Engineer: What surface of the target does the binder cover?

Analyst: A patch made mostly of loops, with a short helical stretch and some strand residues, on a cupredoxin domain-containing protein from Cohnella. All the structures and binding effects here come from prediction, not from laboratory measurement.

Engineer: The target sequence is: MAARKWGLTAAVWTMAAALLLAGCGGGEDRKANAPADDSAPSASSAAASDVKAVTIKASNFKFDQPEIRAAKGQTIELTLENEQGNHTLKIDGYEQTVKAGKTISFTADQAGEFEFYCDLMCGTGHADMVGKLIVE

The starting binder, an antibody Fv, is: VH: QVQLQQSGAELARPGASVKLSCKASGYTSKYQGINWVKQRTGQGLEWIGEILIHRGITYYNEKFKGKATLTADKSSSTAYMQLSSLTSEDSAVYFCTRFRIIDKDKNIIIEYWGQGTLVTVSA VL: QAVVTQESALTTSPGETVTLTCRSSTGAVTDGNHANWVQEKPDHLFTGLIGGTSNREPGVPARFSGSLIGDKAALTITGAQTEDEAIYFCALFLNEQWVFGGGTKLTVL

Structure prediction before any mutation:
Amino acid sequence: MAARKWGLTAAVWTMAAALLLAGCGGGEDRKANAPADDSAPSASSAAASDVKAVTIKASNFKFDQPEIRAAKGQTIELTLENEQGNHTLKIDGYEQTVKAGKTISFTADQAGEFEFYCDLMCGTGHADMVGKLIVE
Amino acid sequence: QVQLQQSGAELARPGASVKLSCKASGYTSKYQGINWVKQRTGQGLEWIGEILIHRGITYYNEKFKGKATLTADKSSSTAYMQLSSLTSEDSAVYFCTRFRIIDKDKNIIIEYWGQGTLVTVSA
Amino acid sequence: QAVVTQESALTTSPGETVTLTCRSSTGAVTDGNHANWVQEKPDHLFTGLIGGTSNREPGVPARFSGSLIGDKAALTITGAQTEDEAIYFCALFLNEQWVFGGGTKLTVL
């Protein structure tokens, strides 16, 4: 009985894109409108609703939000804005780096606390420019 | 009270290496950067680089890459700078410096300087 | 290679206002260059004054102020005192590196 996981590989992405053309049938319960087989498309639809948009403003020498909270499995869209100076934001554990004026998107798939910090030498307060990503 | 205590004067021959130390006392934050600065007599200051003690991350002035190597011992809050392949151009007083954020909301920062270490390179 | 230029020497009198400047070879100085001012007194006694262009350190007398004037960073001493006789260095963050100026020797007579 060990072969059940075998058919559940990465094809989910292409199927979700193809199904979007039928969007005029948005029923009251999305699970009822996709009663089909045991495929992962219903999980994909639920995951799309878990986006958290965060804009962090960087100045000399702080981030305006020293803490970002996310749920495990949530997609984070993180934008960095320079209000003063020239900064970056790097997140340990997720290997994500965002430059000023840019947005990155990643899934918070590991629970825990992860430091983020300015990875660009940015001046006198550089070493103390830190915050935390908390995924629970 | 943060104080930066630097190691004693060094006398070396050309081609040798020396290792300078900078011990931070009163250091309670793991997010501390130690900067190194060179001052030759009758010349200005030159920034050599910075080491973030906790992360071990280093930043160098391009002029000093290959000349200076920055390391640290987290347990003793001590930063080190090794100067290699010494020449008379390396004769100078070397300082370590540190910035401490007092208030992030008001961007209040204090800059601390060590007393300096004289390095003399003579044939 | 970026060069930071300061006046080599300035002379003022007690009670006068004096302004020291800090120019970059790479262009106009902005807040992104994090202008930093330090004072050196005899026997290598360094005291930080201003960071981040204009932020005065705790314990630094209020007569010291930092700003941008035209294309340069500036340190202004309003009502200079004889004890302000010192060498003043600026540092600018340029191309991801700190670059010091040559220092300004301020004489107060």
């Amino acid at each position: 009985m060990a072969a059940r996981k075998w058919g559940l590989t990465a094809a989910v992405w292409t199927m979700a894109a193809a199904l979007l053309l039928a969007g005029c049938g948005g029923g009251e319960d999305r699970k009822a409108n996709a009663p089909a087989d045991d495929s992962a498309p219903s999980a994909s639809s639920a995951a799309a609703s878990d986006v958290k948009a965060v804009t962090i403003k960087a100045s000399n020498f702080k981030f305006d939000q020293p803490e970002i909270r996310a749920a495990k499995g949530q997609t984070i869209e993180l934008t960095l804005e320079n209000e003063q100076g020239n900064h970056t934001l790097k997140i340990d554990g997720y290997e994500q780096t965002v430059k000023a004026g840019k947005t990155i998107s990643f899934t918070a798939d590991q629970a825990g606390e992860f430091e983020f910090y300015c990875d660009l030498m940015c001046g006198t307060g550089h070493a103390d420019m830190v915050g935390k990503l908390i995924v629970e | 009270q943060v104080q930066l205590q630097q190691s004693g004067a060094e006398l070396a021959r050309p081609g040798a290496s020396v290792k300078l130390s900078c011990k931070a006392s009163g250091y309670t934050s793991k997010y501390q950067g130690i900067n190194w600065v060179k001052q030759r007599t009758g010349q200005g200051l030159e920034w050599i680089g910075e080491i973030l003690i906790h992360r071990g991350i280093t930043y160098y002035n391009e002029k000093f890459k290959g000349k200076a190597t920055l390391t640290a011992d987290k347990s003793s809050s001590t930063a080190y700078m090794q100067l290699s392949s010494l020449t008379s151009e390396d004769s100078a007083v070397y300082f370590c410096t540190r910035f401490r954020i007092i208030d992030k909301d008001k961007n209040i920062i204090i800059e601390y300087w060590g007393q300096g270490t004289l390095v003399t390179v003579s044939a | 290679q970026a060069v930071v230029t300061q006046e080599s020497a300035l002379t003022t009198s007690p009670g006068e206002t004096v302004t020291l400047t800090c120019r970059s070879s790479t262009g106009a100085v902005t807040d992104g260059n994090h202008a930093n001012w330090v004072q050196e007194k005899p026997d290598h006694l360094f005291t930080g004054l201003i960071g981040g262009t204009s932020n005065r350190e705790p314990g630094v007398p209020a007569r010291f102020s930092g700003s941008l004037i035209g294309d340069k960073a500036a340190l202004t001493i309003t009502g200079a005192q004889t004890e302000d006789e010192a060498i003043y260095f600026c540092a600018l963050f340029l191309n991801e590196q700190w670059v010091f100026g040559g220092g300004t020797k301020l004489t107060v007579l």

Analyst: Numbering runs sequentially along each chain, not by an antibody scheme. HC and LC mark the binder's heavy and light chains; residues without a chain label are the target's.

Engineer: The first step makes two replacements, LC G32N and LC W98F. The glycine has no steady contact, and the tryptophan rests against M121 and T124. Describe the change in predicted affinity.

Analyst: It rises, and this becomes the running best. In a shifted pose, LC N32 hydrogen-bonds to N60 and the G85 backbone, LC F98 adds G123 to the old contacts, and LC H34 reaches N60. The new amide or a better-fitting ring could be responsible.

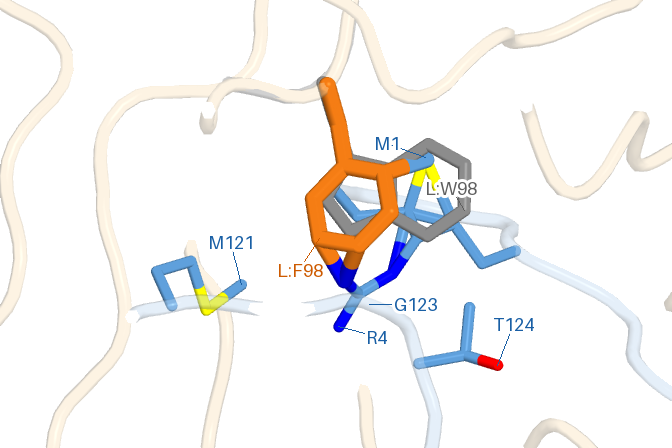
LC W98F near M121, G123 and T124, with the old side chain gray, the new one orange and target residues blue. In every panel, a dashed line is a polar contact in that particular model; the text counts only contacts that most of the models share.

Engineer: Next come HC I101R and HC I108G, in CDR-H3. The first isoleucine touches D128; the second has no steady partner. What do they do to predicted affinity?

Analyst: Nothing meaningful, so the running best stays. HC R101 touches F61 and D128 and hydrogen-bonds to the F61 backbone, while the HC G108 backbone bonds to T124. LC N32 loses its hydrogen bonds, so gains and losses may cancel.

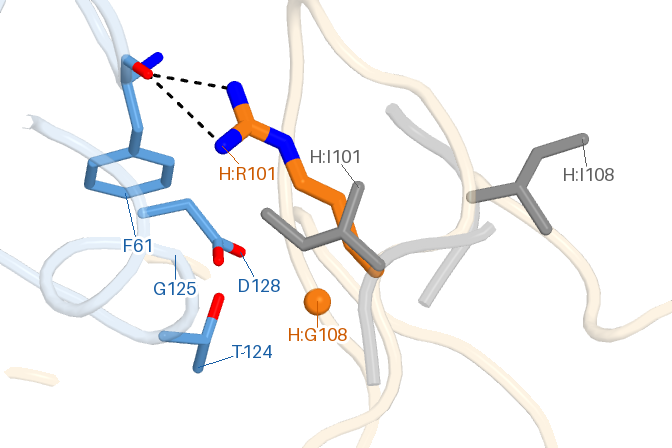
HC I101R and HC I108G with F61, T124, G125 and D128.

Engineer: HC D105 forms a salt bridge with K62, and LC L92 has no steady contact. True or false: HC D105Y with LC L92N strengthens predicted binding.

Analyst: False; it gets far weaker, and both are dropped. The tyrosine lies against K62 but cannot pair with its charge, and LC N92 finds no partner. The lost bridge is a plausible cause, though LC N92 could also disturb its own loop.

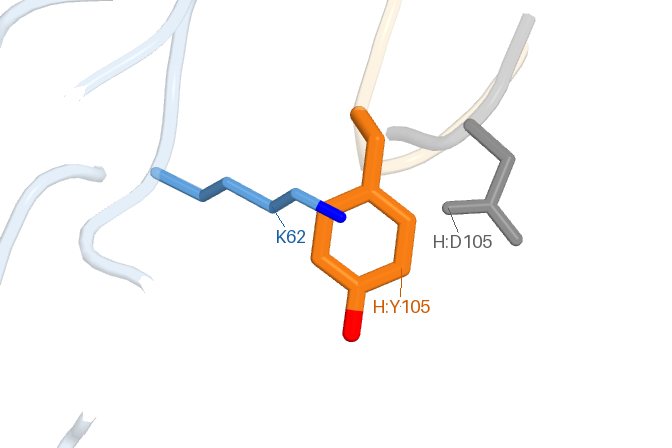
HC D105Y beside K62.

Engineer: Is binding predicted to be better with HC D103M, HC K106R and LC G51P? None of the old residues steadily touches the target.

Analyst: No, far worse, and none is kept. The complex cannot be modelled reliably, so contacts offer no explanation. Proline in place of a framework glycine may strain the backbone, but that is conjecture.

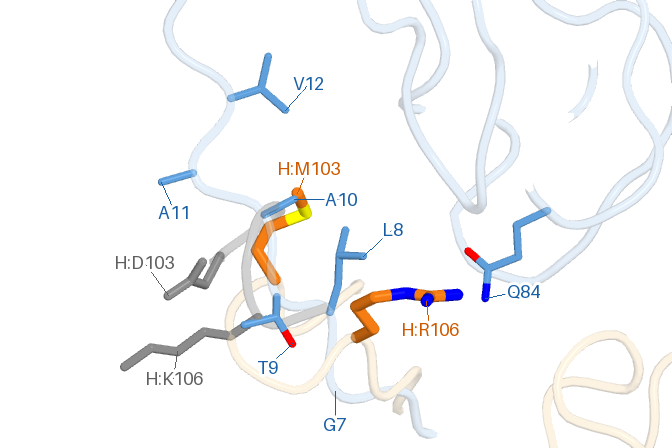
HC K106R and HC D103M laid onto the earlier pose, with target residues G7 to V12 and Q84.

Engineer: Take HC D105K, HC I108L and LC F98Y. The aspartate pairs with K62, the isoleucine has no steady contact, and the phenylalanine meets M121, G123 and T124. A predicted gain or loss?

Analyst: Seemingly a large loss, leaving the running best in place. HC K105 loses K62, which now shares its charge. HC L108 reaches T124 and G125, but LC Y98 gives up G123, and hydrogen bonds from LC N32 and LC H34 to the target backbone disappear. Charge reversal is a likely contributor.

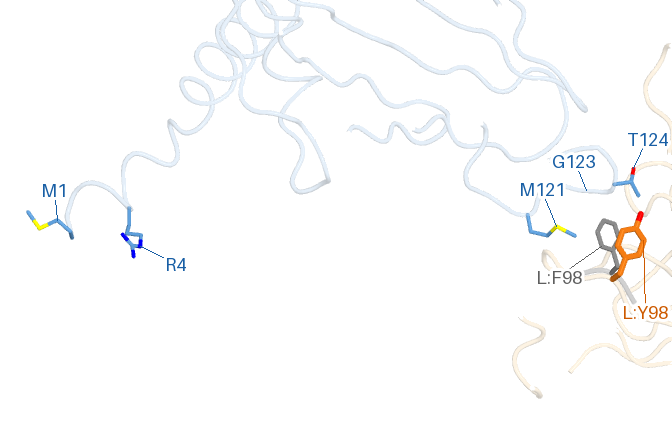
LC F98Y near M121, G123 and T124.

Engineer: HC Y31 hydrogen-bonds to E115 and touches V130, while HC D105 bridges to K62. Describe the change in predicted affinity from HC Y31L with HC D105N.

Analyst: It falls sharply, and the pair is discarded. No trustworthy pose emerges. Leucine lacks the hydroxyl and asparagine lacks the charge, so polar links may weaken on both sides of the patch.

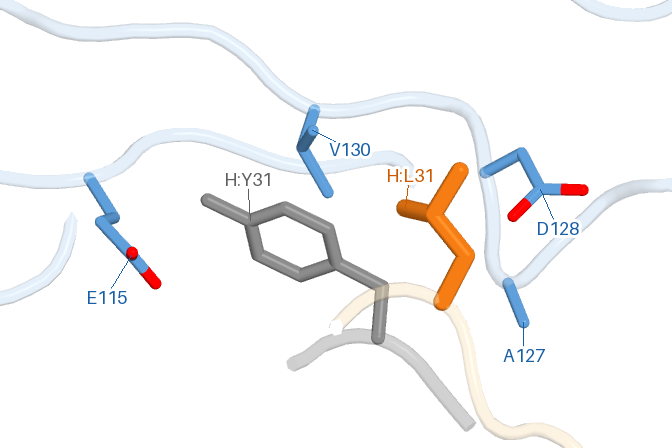
HC Y31L with E115, A127, D128 and V130.

Engineer: What do LC N32H and LC A35I do to predicted affinity? The asparagine bonds to N60 and the G85 backbone; the alanine has no steady contact.

Analyst: They lower it greatly and are not carried forward. The binder's placement becomes uncertain. Both side chains grow, which might crowd CDR-L1.

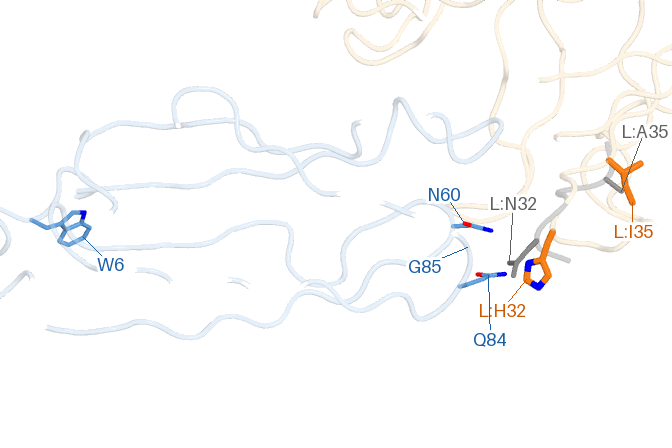
LC N32H and LC A35I with W6, N60, Q84 and G85.

Engineer: HC F99 sits against T124, and HC N107 only grazes N60 and F61. True or false: HC F99E with HC N107H improves predicted binding.

Analyst: False; it is far weaker, and the running best stands. There is no dependable pose to inspect. Putting a charge where a ring meets the uncharged T124 could be costly, though the histidine may share the blame.

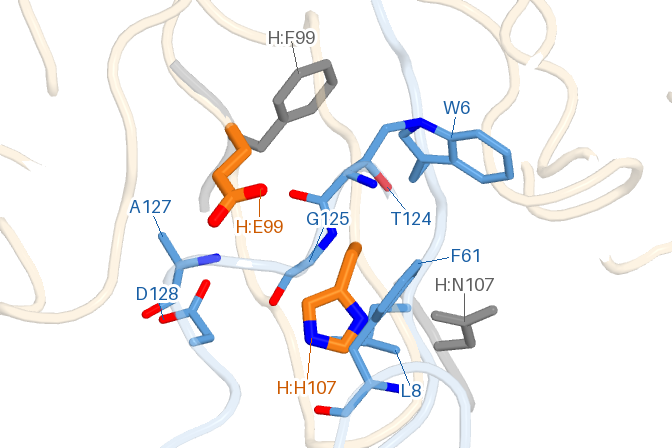
HC N107H and HC F99E laid onto the earlier pose, with target residues including F61, T124, G125 and D128.

Engineer: HC N35 brushes M121, and HC D103 has no steady partner. Is the binder predicted to do better with HC N35Y and HC D103Q?

Analyst: No, far worse, so neither stays. The prediction settles on no clear arrangement. Perhaps tyrosine is too large for the space beside M121.

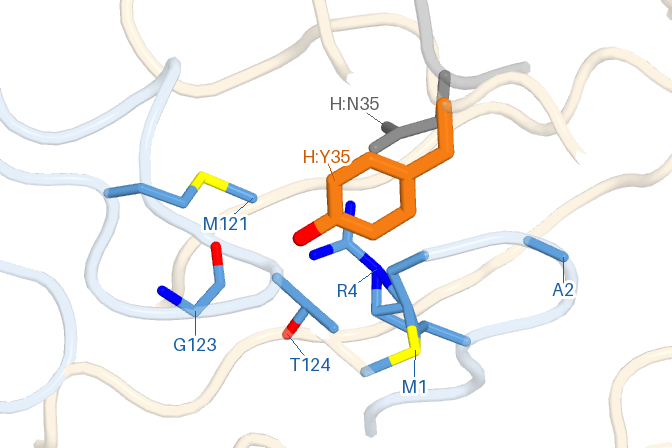
HC N35Y laid onto the earlier pose, with target residues including M121, G123 and T124.

Engineer: Now HC Y31H, HC L52N and LC H34Q. The tyrosine engages E115 and V130, and the leucine covers H126 and A127. The histidine touches N60 and F61 and bonds to the C122 backbone. Is that a predicted gain or loss?

Analyst: Seemingly a gain, and all three enter the running best. LC Q34 keeps F61 and hydrogen-bonds to the backbone of both C122 and T124, while the HC I101 backbone gains a bond to D128. HC H31 retains only V130, HC N52 just skims A127, and LC N32 loses N60. Glutamine's flexible amide may suit the exposed loop backbone, but its effect is not isolated.

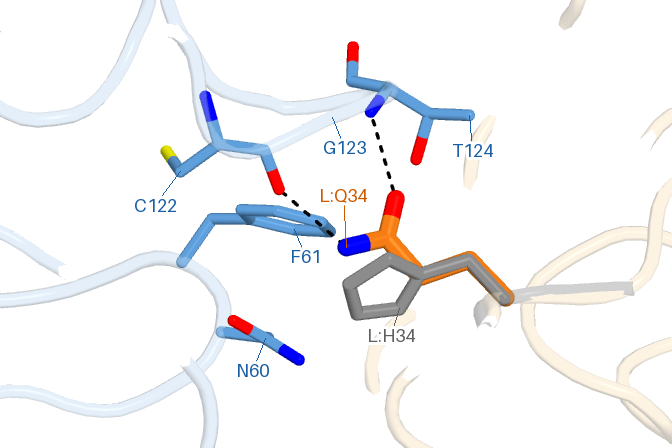
LC H34Q with N60, F61, C122, G123 and T124.

Engineer: HC G33 lightly touches A127, LC E96 lies on L120, and LC F98 meets M121, G123 and T124. Describe the predicted effect of HC G33N, LC E96R and LC F98L.

Analyst: Affinity falls steeply, and the set is dropped. With the pose unresolved, the cause is open: added bulk near A127, a reversed charge near L120 or the loss of a flat ring against M121.

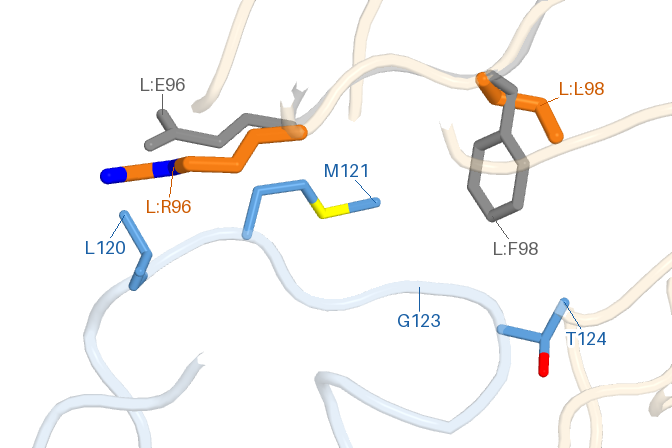
LC E96R and LC F98L laid onto the earlier pose, with L120, M121, G123 and T124.

Engineer: HC R55 bridges to E115 and, like HC I57, touches Y117. HC I101 contacts F61, G125 and D128. What do HC R55K, HC I57V and HC I101V do to predicted affinity?

Analyst: It holds steady, and the running best is unchanged. HC K55 keeps Y117 and pairs with D92 and E115, suggesting either positive side chain can serve. HC V57 only grazes Y117 and D119, and HC V101 loses F61. Elsewhere, HC Y59 gains a bond to D119 while HC K30 loses its E115 bridge, so the changes seem to balance.

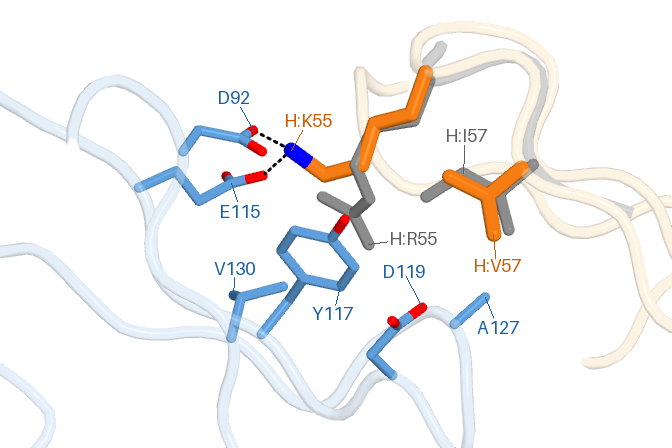
HC R55K and HC I57V near D92, E115, Y117 and D119.

Engineer: HC D105 pairs with K62, HC N107 brushes N60 and F61, and LC E96 touches L120. True or false: HC D105F, HC N107S and LC E96Q together strengthen predicted binding.

Analyst: False; it is much weaker, and the variant is set aside. HC F105 touches K62 without a salt bridge, HC S107 loses contact, and LC Q96 stays on L120. HC I108 gains F61 and T124, but HC I101 loses F61 and G125, and HC K30 loses its bridge. Removing the aspartate's charge is again a suspect.

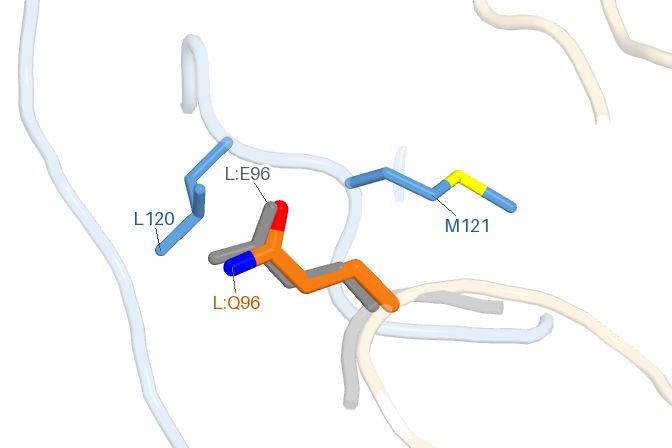
LC E96Q beside L120 and M121.

Engineer: Is predicted binding better with HC D103N and HC I109V? The aspartate has no steady contact, and the isoleucine leans on F61.

Analyst: No, worse, so both are left behind. Neither new residue holds a contact, and LC E96 slips off L120. Valine may be too short to reach F61.

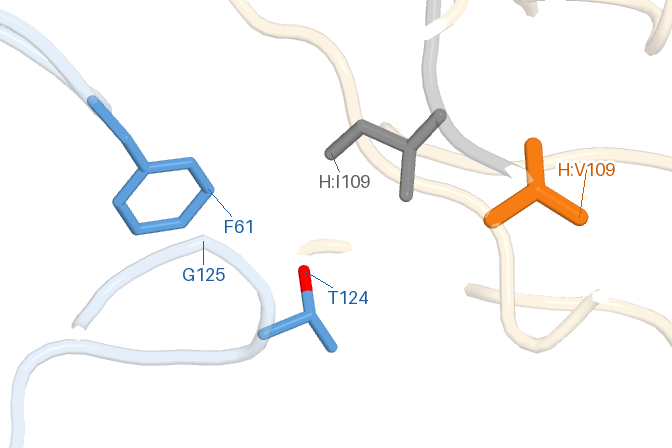
HC I109V with F61, T124 and G125.

Engineer: HC Y59 lies against M121 and H126 and hydrogen-bonds to the latter, while HC R100 hardly reaches D128. Are HC Y59R and HC R100P a predicted gain or loss?

Analyst: Seemingly a heavy loss, and neither is kept. HC R59 retains M121 and gains a salt bridge and hydrogen bond with D119, but leaves H126. The HC P100 backbone bonds to T124, while HC I101 loses D128 and HC K30 its bridge. The new bonds apparently cannot offset the lost ring or a reshaped CDR-H3.

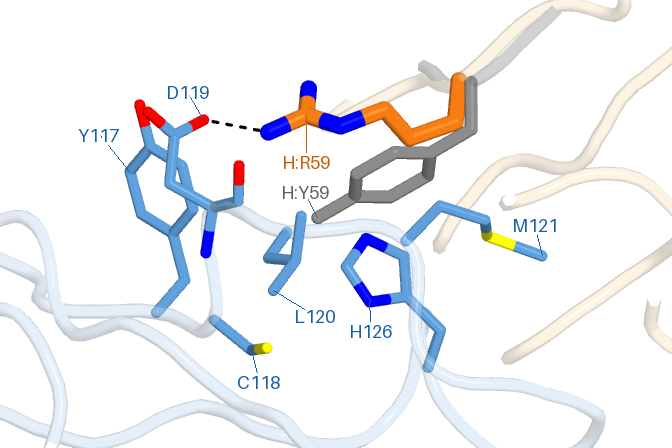
HC Y59R with Y117, D119, M121 and H126.

Engineer: HC E111 has no steady contact, and LC E96 rests on L120. Describe the change in predicted affinity from HC E111W with LC E96Q.

Analyst: It rises, making this the running best. LC Q96 still touches L120, HC W111 has no steady partner, and HC I101 loses its backbone bond to D128, so contacts do not explain it. Shedding negative charge might help near an acidic patch. The result also suggests LC E96Q was not the main problem when it accompanied HC D105F.

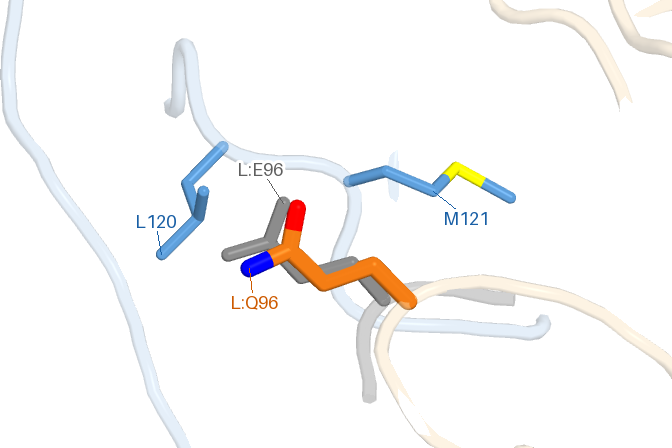
LC E96Q next to L120 and M121.

Engineer: What do LC A35P and LC L94I do to predicted affinity? Neither old residue steadily touches the target.

Analyst: Nothing meaningful, and the running best stays. HC K104 gains a contact with D128, but the new residues remain out of contact, which may be why so little changes.

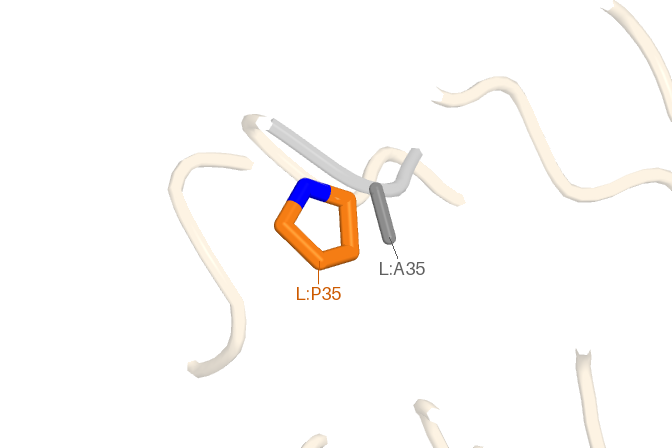
LC A35P, with no target residue close enough to be drawn.

Engineer: Which design is best overall?

Analyst: The one carrying HC Y31H, HC L52N, HC E111W, LC G32N, LC H34Q, LC W98F and LC E96Q. It is predicted to bind far better than the start, with a confidently modelled interface in which HC H31 hydrogen-bonds to E115 but LC N32 has no steady contact.

Its sequence is: VH: QVQLQQSGAELARPGASVKLSCKASGYTSKHQGINWVKQRTGQGLEWIGEINIHRGITYYNEKFKGKATLTADKSSSTAYMQLSSLTSEDSAVYFCTRFRIIDKDKNIIIWYWGQGTLVTVSA VL: QAVVTQESALTTSPGETVTLTCRSSTGAVTDNNQANWVQEKPDHLFTGLIGGTSNREPGVPARFSGSLIGDKAALTITGAQTEDEAIYFCALFLNQQFVFGGGTKLTVL

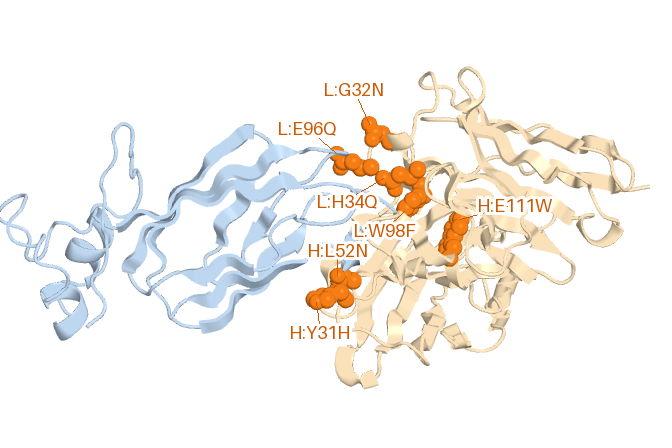
The whole final complex, with the target pale blue, the binder pale orange and side chains that differ from the start as orange spheres.

Engineer: So what does this target want from a binder?

Analyst: The predictions favor aromatic rings around the stretch from M121 to H126, supplied by HC Y59, HC F99, LC F93 and LC F98, with LC Q34 hydrogen-bonding to its backbone. They favor nonpolar side chains long enough to reach F61, such as HC I109, and neutral LC Q96 suits L120.

Around that center, they favor complementary charges: HC K30 and HC R55 facing E115, with the arginine also reaching D92, and HC D105 facing K62. Every variant lacking that aspartate is predicted to be far worse, though each has other replacements too.

They argue against trading the central rings for charged residues, adding bulk at HC 33 or HC 35, and placing proline at LC 51 or HC 100. Those warnings are also inferred from grouped replacements, and whether any of these designs really binds is unknown.